Q: The target is a bacterial phosphoribosyltransferase domain-containing protein.

Target sequence: MIFPDRREAGRQLAAALIKRDFTDKDTLVLGIPRGGLVVADEVAKALSAKLDVIIARKLRAPYQPELGIGAVVNGDHITINKDLSRAVGATHEYLNREIAYQKEEIERRLQFYRGKHPAPEVSGKTVIVVDDGIATGYTFRAALESLRRRHPDRLIAAAPVAAYESAEMLKAFADEMVCLNTPVSFFAVGAWYKNFDQVSDEEAAAILHRNWSGWSQAA

Starting minibinder sequence: SNMDDAAVARILRHLKRIEEIEVAIRRAEKAKEKLERDGDRIFAREVKYHVRLLKKALKVLKARQ

Structure prediction before any mutation:
């Protein structure tokens, strides 16, 4: 199964979520920027749910930016895999610098996206975390771990496509895992989309602002 | 692949001696074994890929000697 683009994948994901009857009147959809917000926008529309953002960034291995050795999530949730860090030669000094860098990047992006808009309340809500695809699942897992500590009523992980092993692993960190496709031979997220153009920060922010303006006007 | 070649180049900018790469390989292989014993299959696979890149870098550096 190859999706035309993120918007169509999001509409199909939303249909699967509706069929499972996860929604209630107090549902929050959290998109992982940047591409995950496009998918989450379609999910939030279909569910008549509030949309917001959750930022999880990997702590990168020295000399290997593609390899994650930990994660930072906006609520100061930090995880480090000590064995992996040692394996790739990440010193304590390197880790401190990388943590500081990733925290600064999260703050910059939150300020850009959120401005004065208040952070969402998570406690007691049905929370659906959405990305456009899940390769290793490391940052997605970190987002789920961070959110679990905020005591949502339900925590649902959702993506149009996920690597099979990653989808199985993530079941331990969410109440439900909803994926449309879980290939064993995954390769990369973009391989499952005909159009996988880069999503800009401006485009991601515009999605959020349109959703928040509608709610502000209703008040 | 071009991604592998870029990663190997990054490794060689920071690990310039054969001995350093050999130590890095042994350290990474030991960590992979622990991750496998602990059932951390996703991270073990990530370290396995890292070991492959280190071995590729070692081959390149030896060829320059």
């Amino acid at each position: 199964m190859i999706f035309p683009d993120r918007r169509e994948a999001g509409r199909q994901l939303a249909a699967a979520l509706i069929k499972r009857d996860f929604t209630d009147k107090d549902t929050l959809v959290l998109g992982i920027p940047r591409g995950g917000l496009v998918v989450a926008d379609e999910v939030a529309k279909a569910l008549s749910a509030k949309l917001d953002v959750i930022i999880a960034r990997k702590l990168r291995a020295p000399y290997q930016p593609e390899l994650g050795i930990g994660a930072v999530v906006n609520g100061d949730h930090i995880t480090i895999n000590k064995d992996l860090s040692r394996a790739v030669g990440a010193t304590h000094e390197y880790l401190n610098r990388e943590i500081a860098y990733q925290k600064e990047e999260i703050e910059r992006r939150l300020q850009f996206y959120r401005g004065k808009h208040p952070a969402p309340e998570v406690s007691g809500k049905t929370v659906i975390v959405v990305d456009d695809g899940i390769a290793t699942g490391y940052t997605f897992r970190a987002a789920l771990e961070s959110l679990r500590r905020r005591h949502p009523d339900r925590l649902i992980a959702a993506a149009p496509v996920a690597a099979y092993e990653s989808a199985e692993m993530l079941k331990a960190f969410a109440d439900e895992m909803v994926c449309l496709n879980t290939p064993v031979s995954f390769f990369a997220v973009g391989a499952w989309y005909k159009n996988f153009d880069q999503v800009s920060d401006e485009e991601a922010a515009a999605i959020l602002h349109r959703n928040w303006s509608g709610w502000s006007q209703a008040a | 692949s071009n991604m592998d070649d870029a990663a190997v180049a990054r490794i060689l900018r920071h690990l310039k001696r054969i001995e350093e790469i050999e130590v890095a390989i042994r350290r990474a292989e030991k960590a992979k074994e622990k991750l496998e014993r602990d059932g951390d299959r996703i991270f073990a696979r990530e370290v396995k890929y890292h070991v492959r890149l280190l071995k590729k870098a070692l081959k390149v550096l030896k060829a320059r000697q």

A: All structures and binding effects discussed here are computed, not measured.

Q: The first design is R27E+R41N. Binder Arg27 rests against target Ala87, and binder Arg41 forms a salt bridge with target Glu165. Where does its predicted binding stand relative to the start?

A: About level, so the start remains the working design. No reliable pose emerges, leaving the result unexplained.

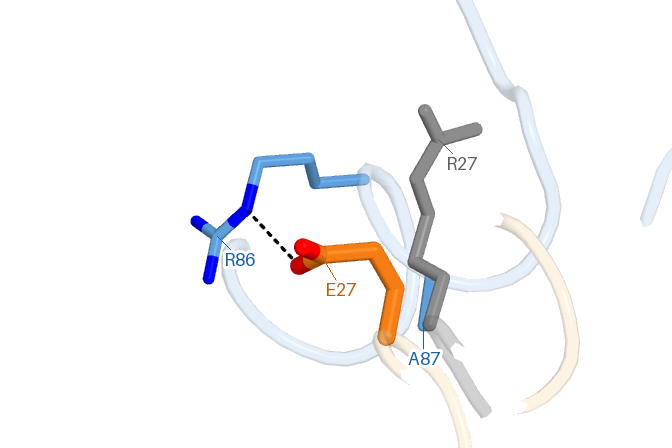
R27E beside target Arg86 and Ala87, with the old side chain gray, the new one orange and target residues blue. Throughout, dashed lines are the polar contacts of just the one model drawn; only those that persist from model to model count as bonds in the text.

Q: A28F replaces an alanine that grazes target Ala87. Does it enhance predicted affinity?

A: No, it is comparable, and the substitution is dropped. Phe28 reaches target Gln64, Leu67 and Val88, but the pose shifts and binder Arg10 loses its hydrogen bond to the target's Tyr63 backbone. Gains and losses may cancel.

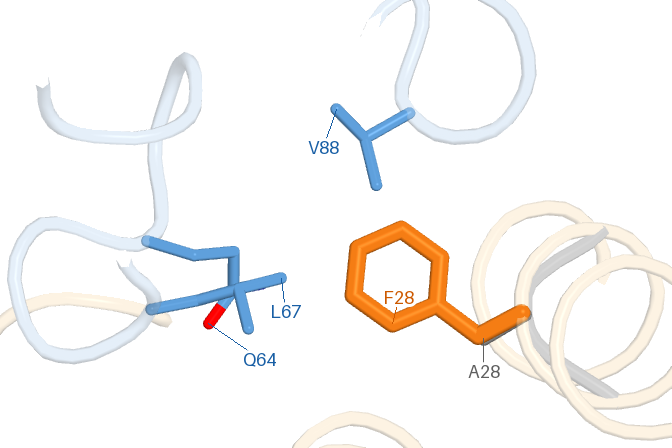
A28F near target Gln64, Leu67 and Val88, with the old binder overlaid on the new pose.

Q: F43M changes a helix 3 residue lying against target Leu84 and Tyr138. How does it rank in predicted binding?

A: Above the working design, which it replaces. Met43 keeps both contacts, while binder Leu15 gains target Tyr63 and binder Glu46 gains target Thr136. Flexible methionine may let the surfaces settle together better than a rigid ring does.

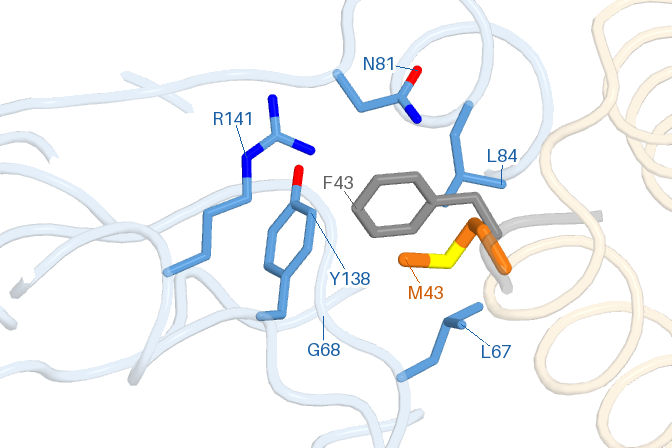
F43M among target Leu67, Gly68, Asn81, Leu84, Tyr138 and Arg141.

Q: In L35K+E46V, binder Leu35 starts out just brushing target Asn81, and Glu46 touches target Thr136. Where does modelled binding stand?

A: Far behind the working design, with no dependable pose. Valine is shorter than glutamate and less suited to helices, which may matter, but either substitution could be responsible.

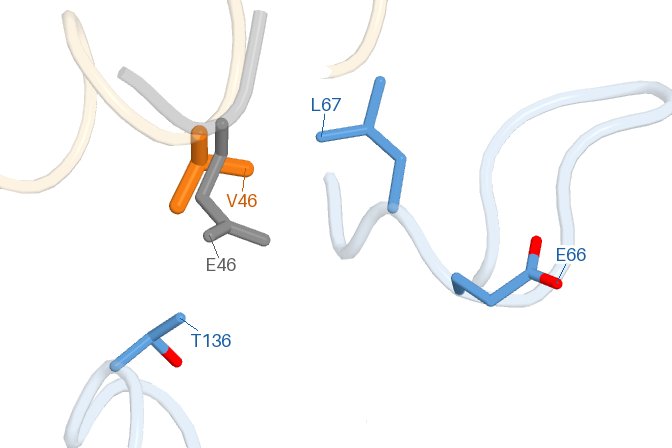
E46V near target Glu66, Leu67 and Thr136.

Q: M43F+E46I replaces the methionine against target Leu84 and Tyr138 and the glutamate against target Thr136. Is expected affinity enhanced?

A: No, diminished. Phe43 meets target Asn81 and Tyr138, Ile46 meets target Leu67 and Leu84, and binder Leu15 leaves target Tyr63. Undoing F43M plausibly contributes, so isoleucine's own effect is unclear.

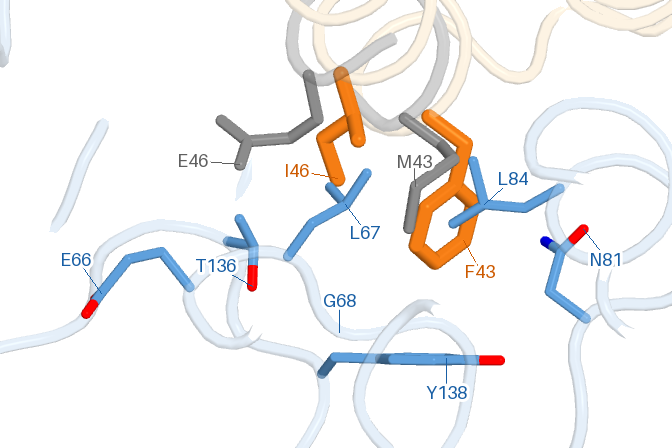
M43F+E46I with target residues including Leu67, Asn81, Leu84, Thr136 and Tyr138.

Q: K16P alters a binder loop residue with no lasting target contact. How should its predicted binding be ranked?

A: Above the working design, and it is kept. Pro16 makes no lasting contact either. Proline restricts the backbone and may steady the loop beside binder Leu15, though the contacts cannot establish that.

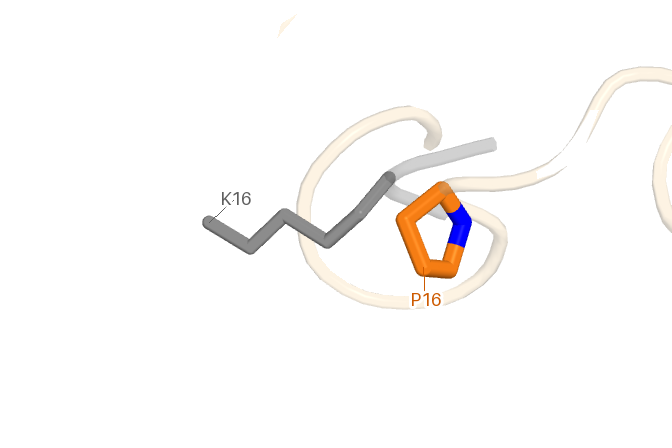
K16P, with no target residue near enough to show.

Q: Next is L15V+K34E+R45G+L53G. Binder Leu15 touches target Tyr63, Lys34 and Arg45 form salt bridges with target Asp83 and Glu165 respectively, and Leu53 skims target Gln64. Where does predicted binding stand?

A: Far behind, without a trustworthy pose. Likely costs include removing two positive charges, placing glutamate near target Asp83, and loosening helix 3 with two glycines. Their shares cannot be separated.

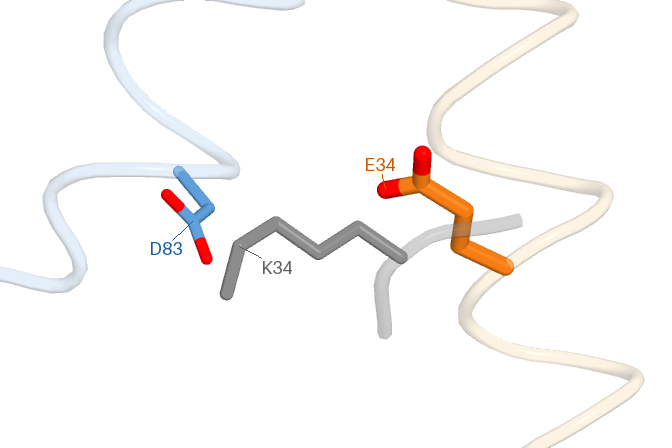
K34E beside target Asp83.

Q: A28L+A31L enlarges two helix 2 alanines. Both lightly touch target Ala87, and Ala31 also grazes target Leu84. Does computed affinity improve?

A: Yes, and both carry forward. Leu28 sits against target Ala87, and Leu31 against target Asp83 and Leu84, although binder Val47 loses Leu84. The leucines probably fill space along this target helix, but neither can be credited alone.

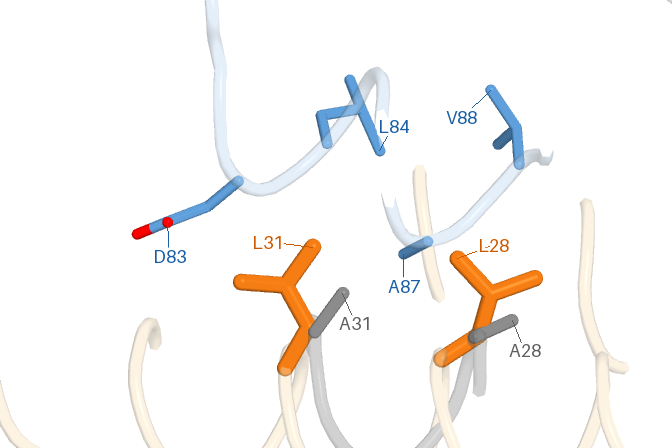
A28L+A31L against target Asp83, Leu84, Ala87 and Val88.

Q: L28F+I42W changes the leucine on target Ala87 and an isoleucine nestled among target Thr136, Glu165, Ser166 and Met169. How does it rank in modelled binding?

A: Far below the working design, and no pose is reliable. Phe28 is tolerated in an earlier design, so I suspect tryptophan overcrowds the isoleucine's site, though phenylalanine might also fit poorly beside binder Leu31.

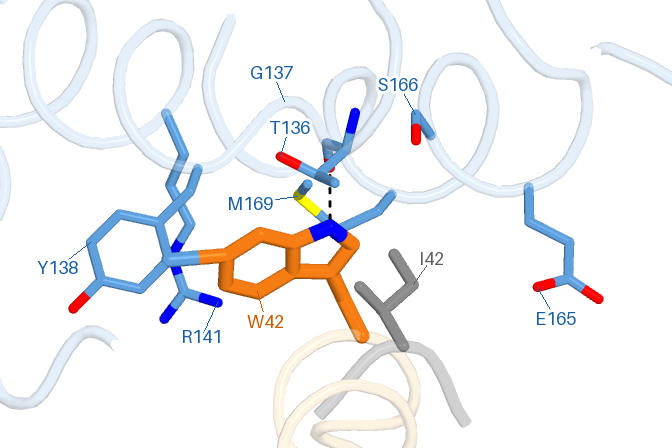
I42W amid target residues including Thr136, Tyr138, Glu165, Ser166 and Met169.

Q: I18V trims a helix 2 residue lacking any consistent target contact. Where does it stand in predicted binding?

A: Level, so it is not adopted. Val18 also stays off the target. Binder Arg10 gains a hydrogen bond to target Gln64, without evident benefit.

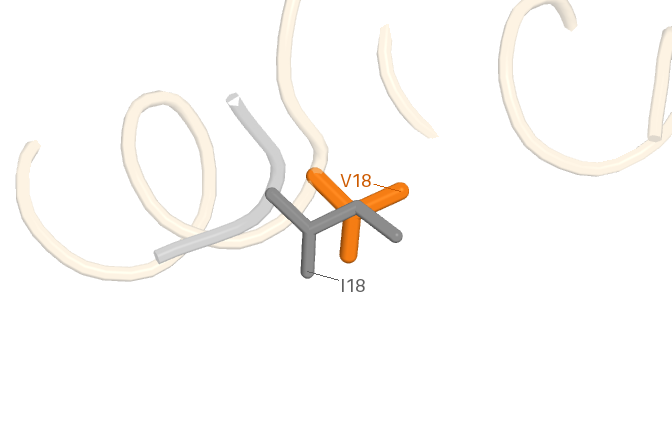
I18V, with no target residue within drawing range.

Q: R10K changes the helix 1 arginine that lies against target Tyr63 and Pro65 and hydrogen-bonds to the Tyr63 backbone. Is predicted affinity enhanced?

A: No, diminished. Lys10 still touches Tyr63 but loses the hydrogen bond and Pro65. Positive charge alone seems insufficient; arginine's reach and flat, hydrogen-donating tip probably matter.

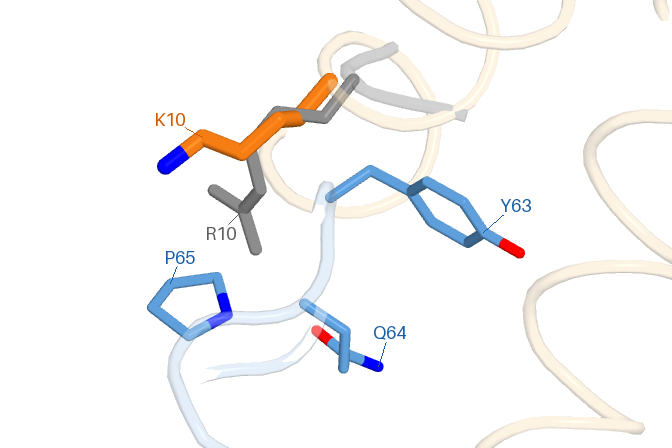
R10K beside target Tyr63, Gln64 and Pro65.

Q: H14N+L15M swaps two binder residues that both lean on target Tyr63. How does its expected binding rank?

A: Below the working design. Both replacements still touch Tyr63, but binder Ile11 and His50 no longer do, suggesting a looser fit around the ring.

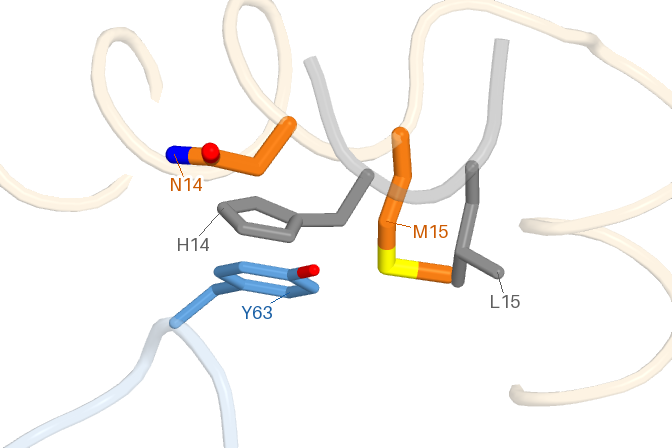
H14N+L15M around target Tyr63.

Q: R10W returns to the arginine that contacts target Tyr63 and Pro65 and bonds to the backbone there. Where does predicted binding stand?

A: Far behind. Trp10 touches both residues but lacks the hydrogen bond. Binder Ile11 and His50 lose target Tyr63, although other contacts form, including binder Leu54 with that ring. As with lysine, losing arginine's polar interaction may be costly, and bulk apparently cannot compensate.

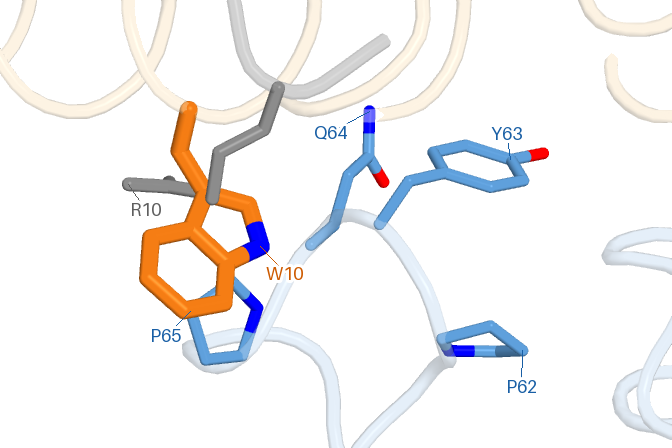
R10W near target Pro62, Tyr63, Gln64 and Pro65.

Q: Consider I11L+R41H+I42N+E46Y. Binder Ile11 contacts target Tyr63, Arg41 now only grazes target Glu165, Ile42 sits among target Thr136, Glu165, Ser166 and Met169, and Glu46 touches that same threonine. Does modelled affinity rise?

A: No, it falls sharply, and the pose shifts. Asn42 hydrogen-bonds to target Glu165 and Ser166, and Tyr46 to the target's Gly68 backbone, while Leu11 and His41 make only glancing contacts. Binder Arg10 trades target Tyr63 and Pro65 for Glu66. The new bonds may not repay the lost nonpolar packing, though no substitution is isolated.

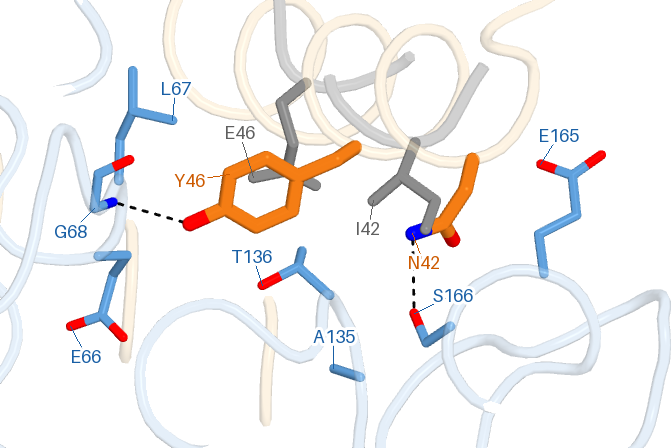
I42N+E46Y with target residues including Leu67, Gly68, Thr136, Glu165 and Ser166.

Q: M3E+I18V+I21V+L61A changes residues across all three binder helices, none in steady contact with the target. How does predicted binding rank?

A: Above the working design, so all four stay. Only Val21 reaches the target, faintly, at Tyr63. Binder Arg10 exchanges Tyr63 for a salt bridge with target Glu66. Binder Pro16 gains Tyr63, binder His50 gains Glu66, and binder Met43 loses target Leu84. The benefit looks indirect, perhaps from repacked helices, and its source is unclear.

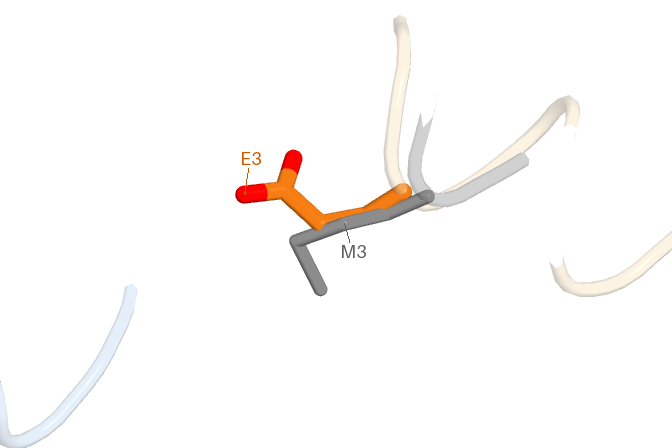
M3E, with the old binder overlaid on the new pose and no target residue close enough to draw.

Q: In N2K+H50A, binder Asn2 has no stable target contact, while His50 lies against target Glu66 and Leu67. Where does computed binding stand?

A: Ahead, and both are kept. Lys2 stays off the target, and Ala50 retains Leu67. Binder Ala7 now meets target Glu66, and binder Met43 regains target Leu84. A smaller residue at 50 may allow closer seating, but N2K could contribute too.

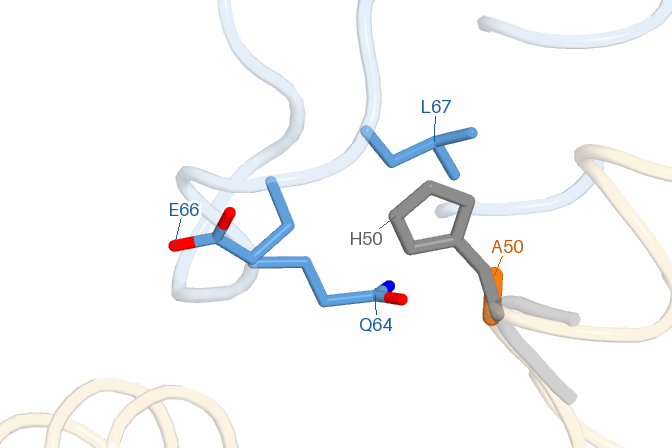
H50A near target Gln64, Glu66 and Leu67.

Q: E33R reverses a helix 2 charge with no persistent target contact. Does it enhance predicted affinity?

A: No, it is comparable, and Glu33 stays. Arg33 finds no steady partner either, which probably explains the indifference.

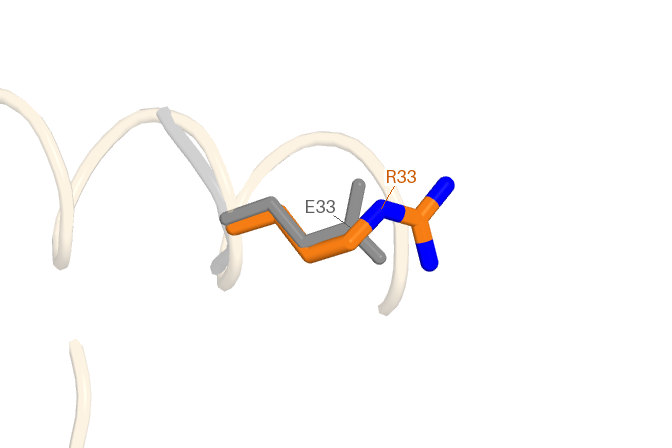
E33R, with no target residue close enough to appear.

Q: Which design comes out best overall?

A: The one carrying N2K+M3E+K16P+I18V+I21V+A28L+A31L+F43M+H50A+L61A. It is predicted to bind far better than the start, with a confidently modelled interface.

Final sequence: SKEDDAAVARILRHLPRVEEVEVAIRRLEKLKEKLERDGDRIMAREVKYAVRLLKKALKVAKARQ

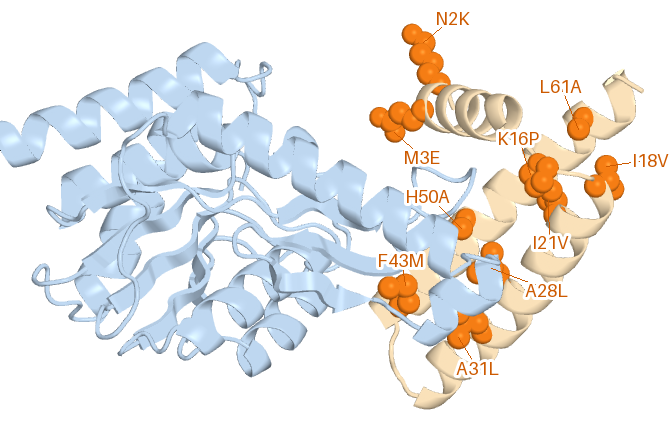
The final complex, with the target pale blue, the binder pale orange and side chains differing from the start as orange spheres.

Q: What does this target want from a binder?

A: The predictions favor covering three patches. At the target's Tyr63 to Leu67 loop, binder Arg10 touches Pro65 and pairs with Glu66, while nonpolar binder Leu15, Pro16 and Leu54 gather around Tyr63. A small alanine at binder position 50 suffices against Leu67.

Along the target's Asp83 to Val88 helix, they favor leucines at binder positions 28 and 31, taken together. Methionine is preferred to phenylalanine at 43, spanning target Leu84 and Tyr138.

Around target Glu165, the favored design keeps binder Arg41 and Arg45 as salt-bridge partners, Ile42 as a medium-sized nonpolar anchor, and Glu46 against target Thr136.

The predictions argue against lysine or tryptophan at binder position 10. Less certainly, because these substitutions come in groups, they disfavor tryptophan or asparagine at 42, replacing Leu15 or Glu46, glycines in helix 3, and an acidic residue facing target Asp83.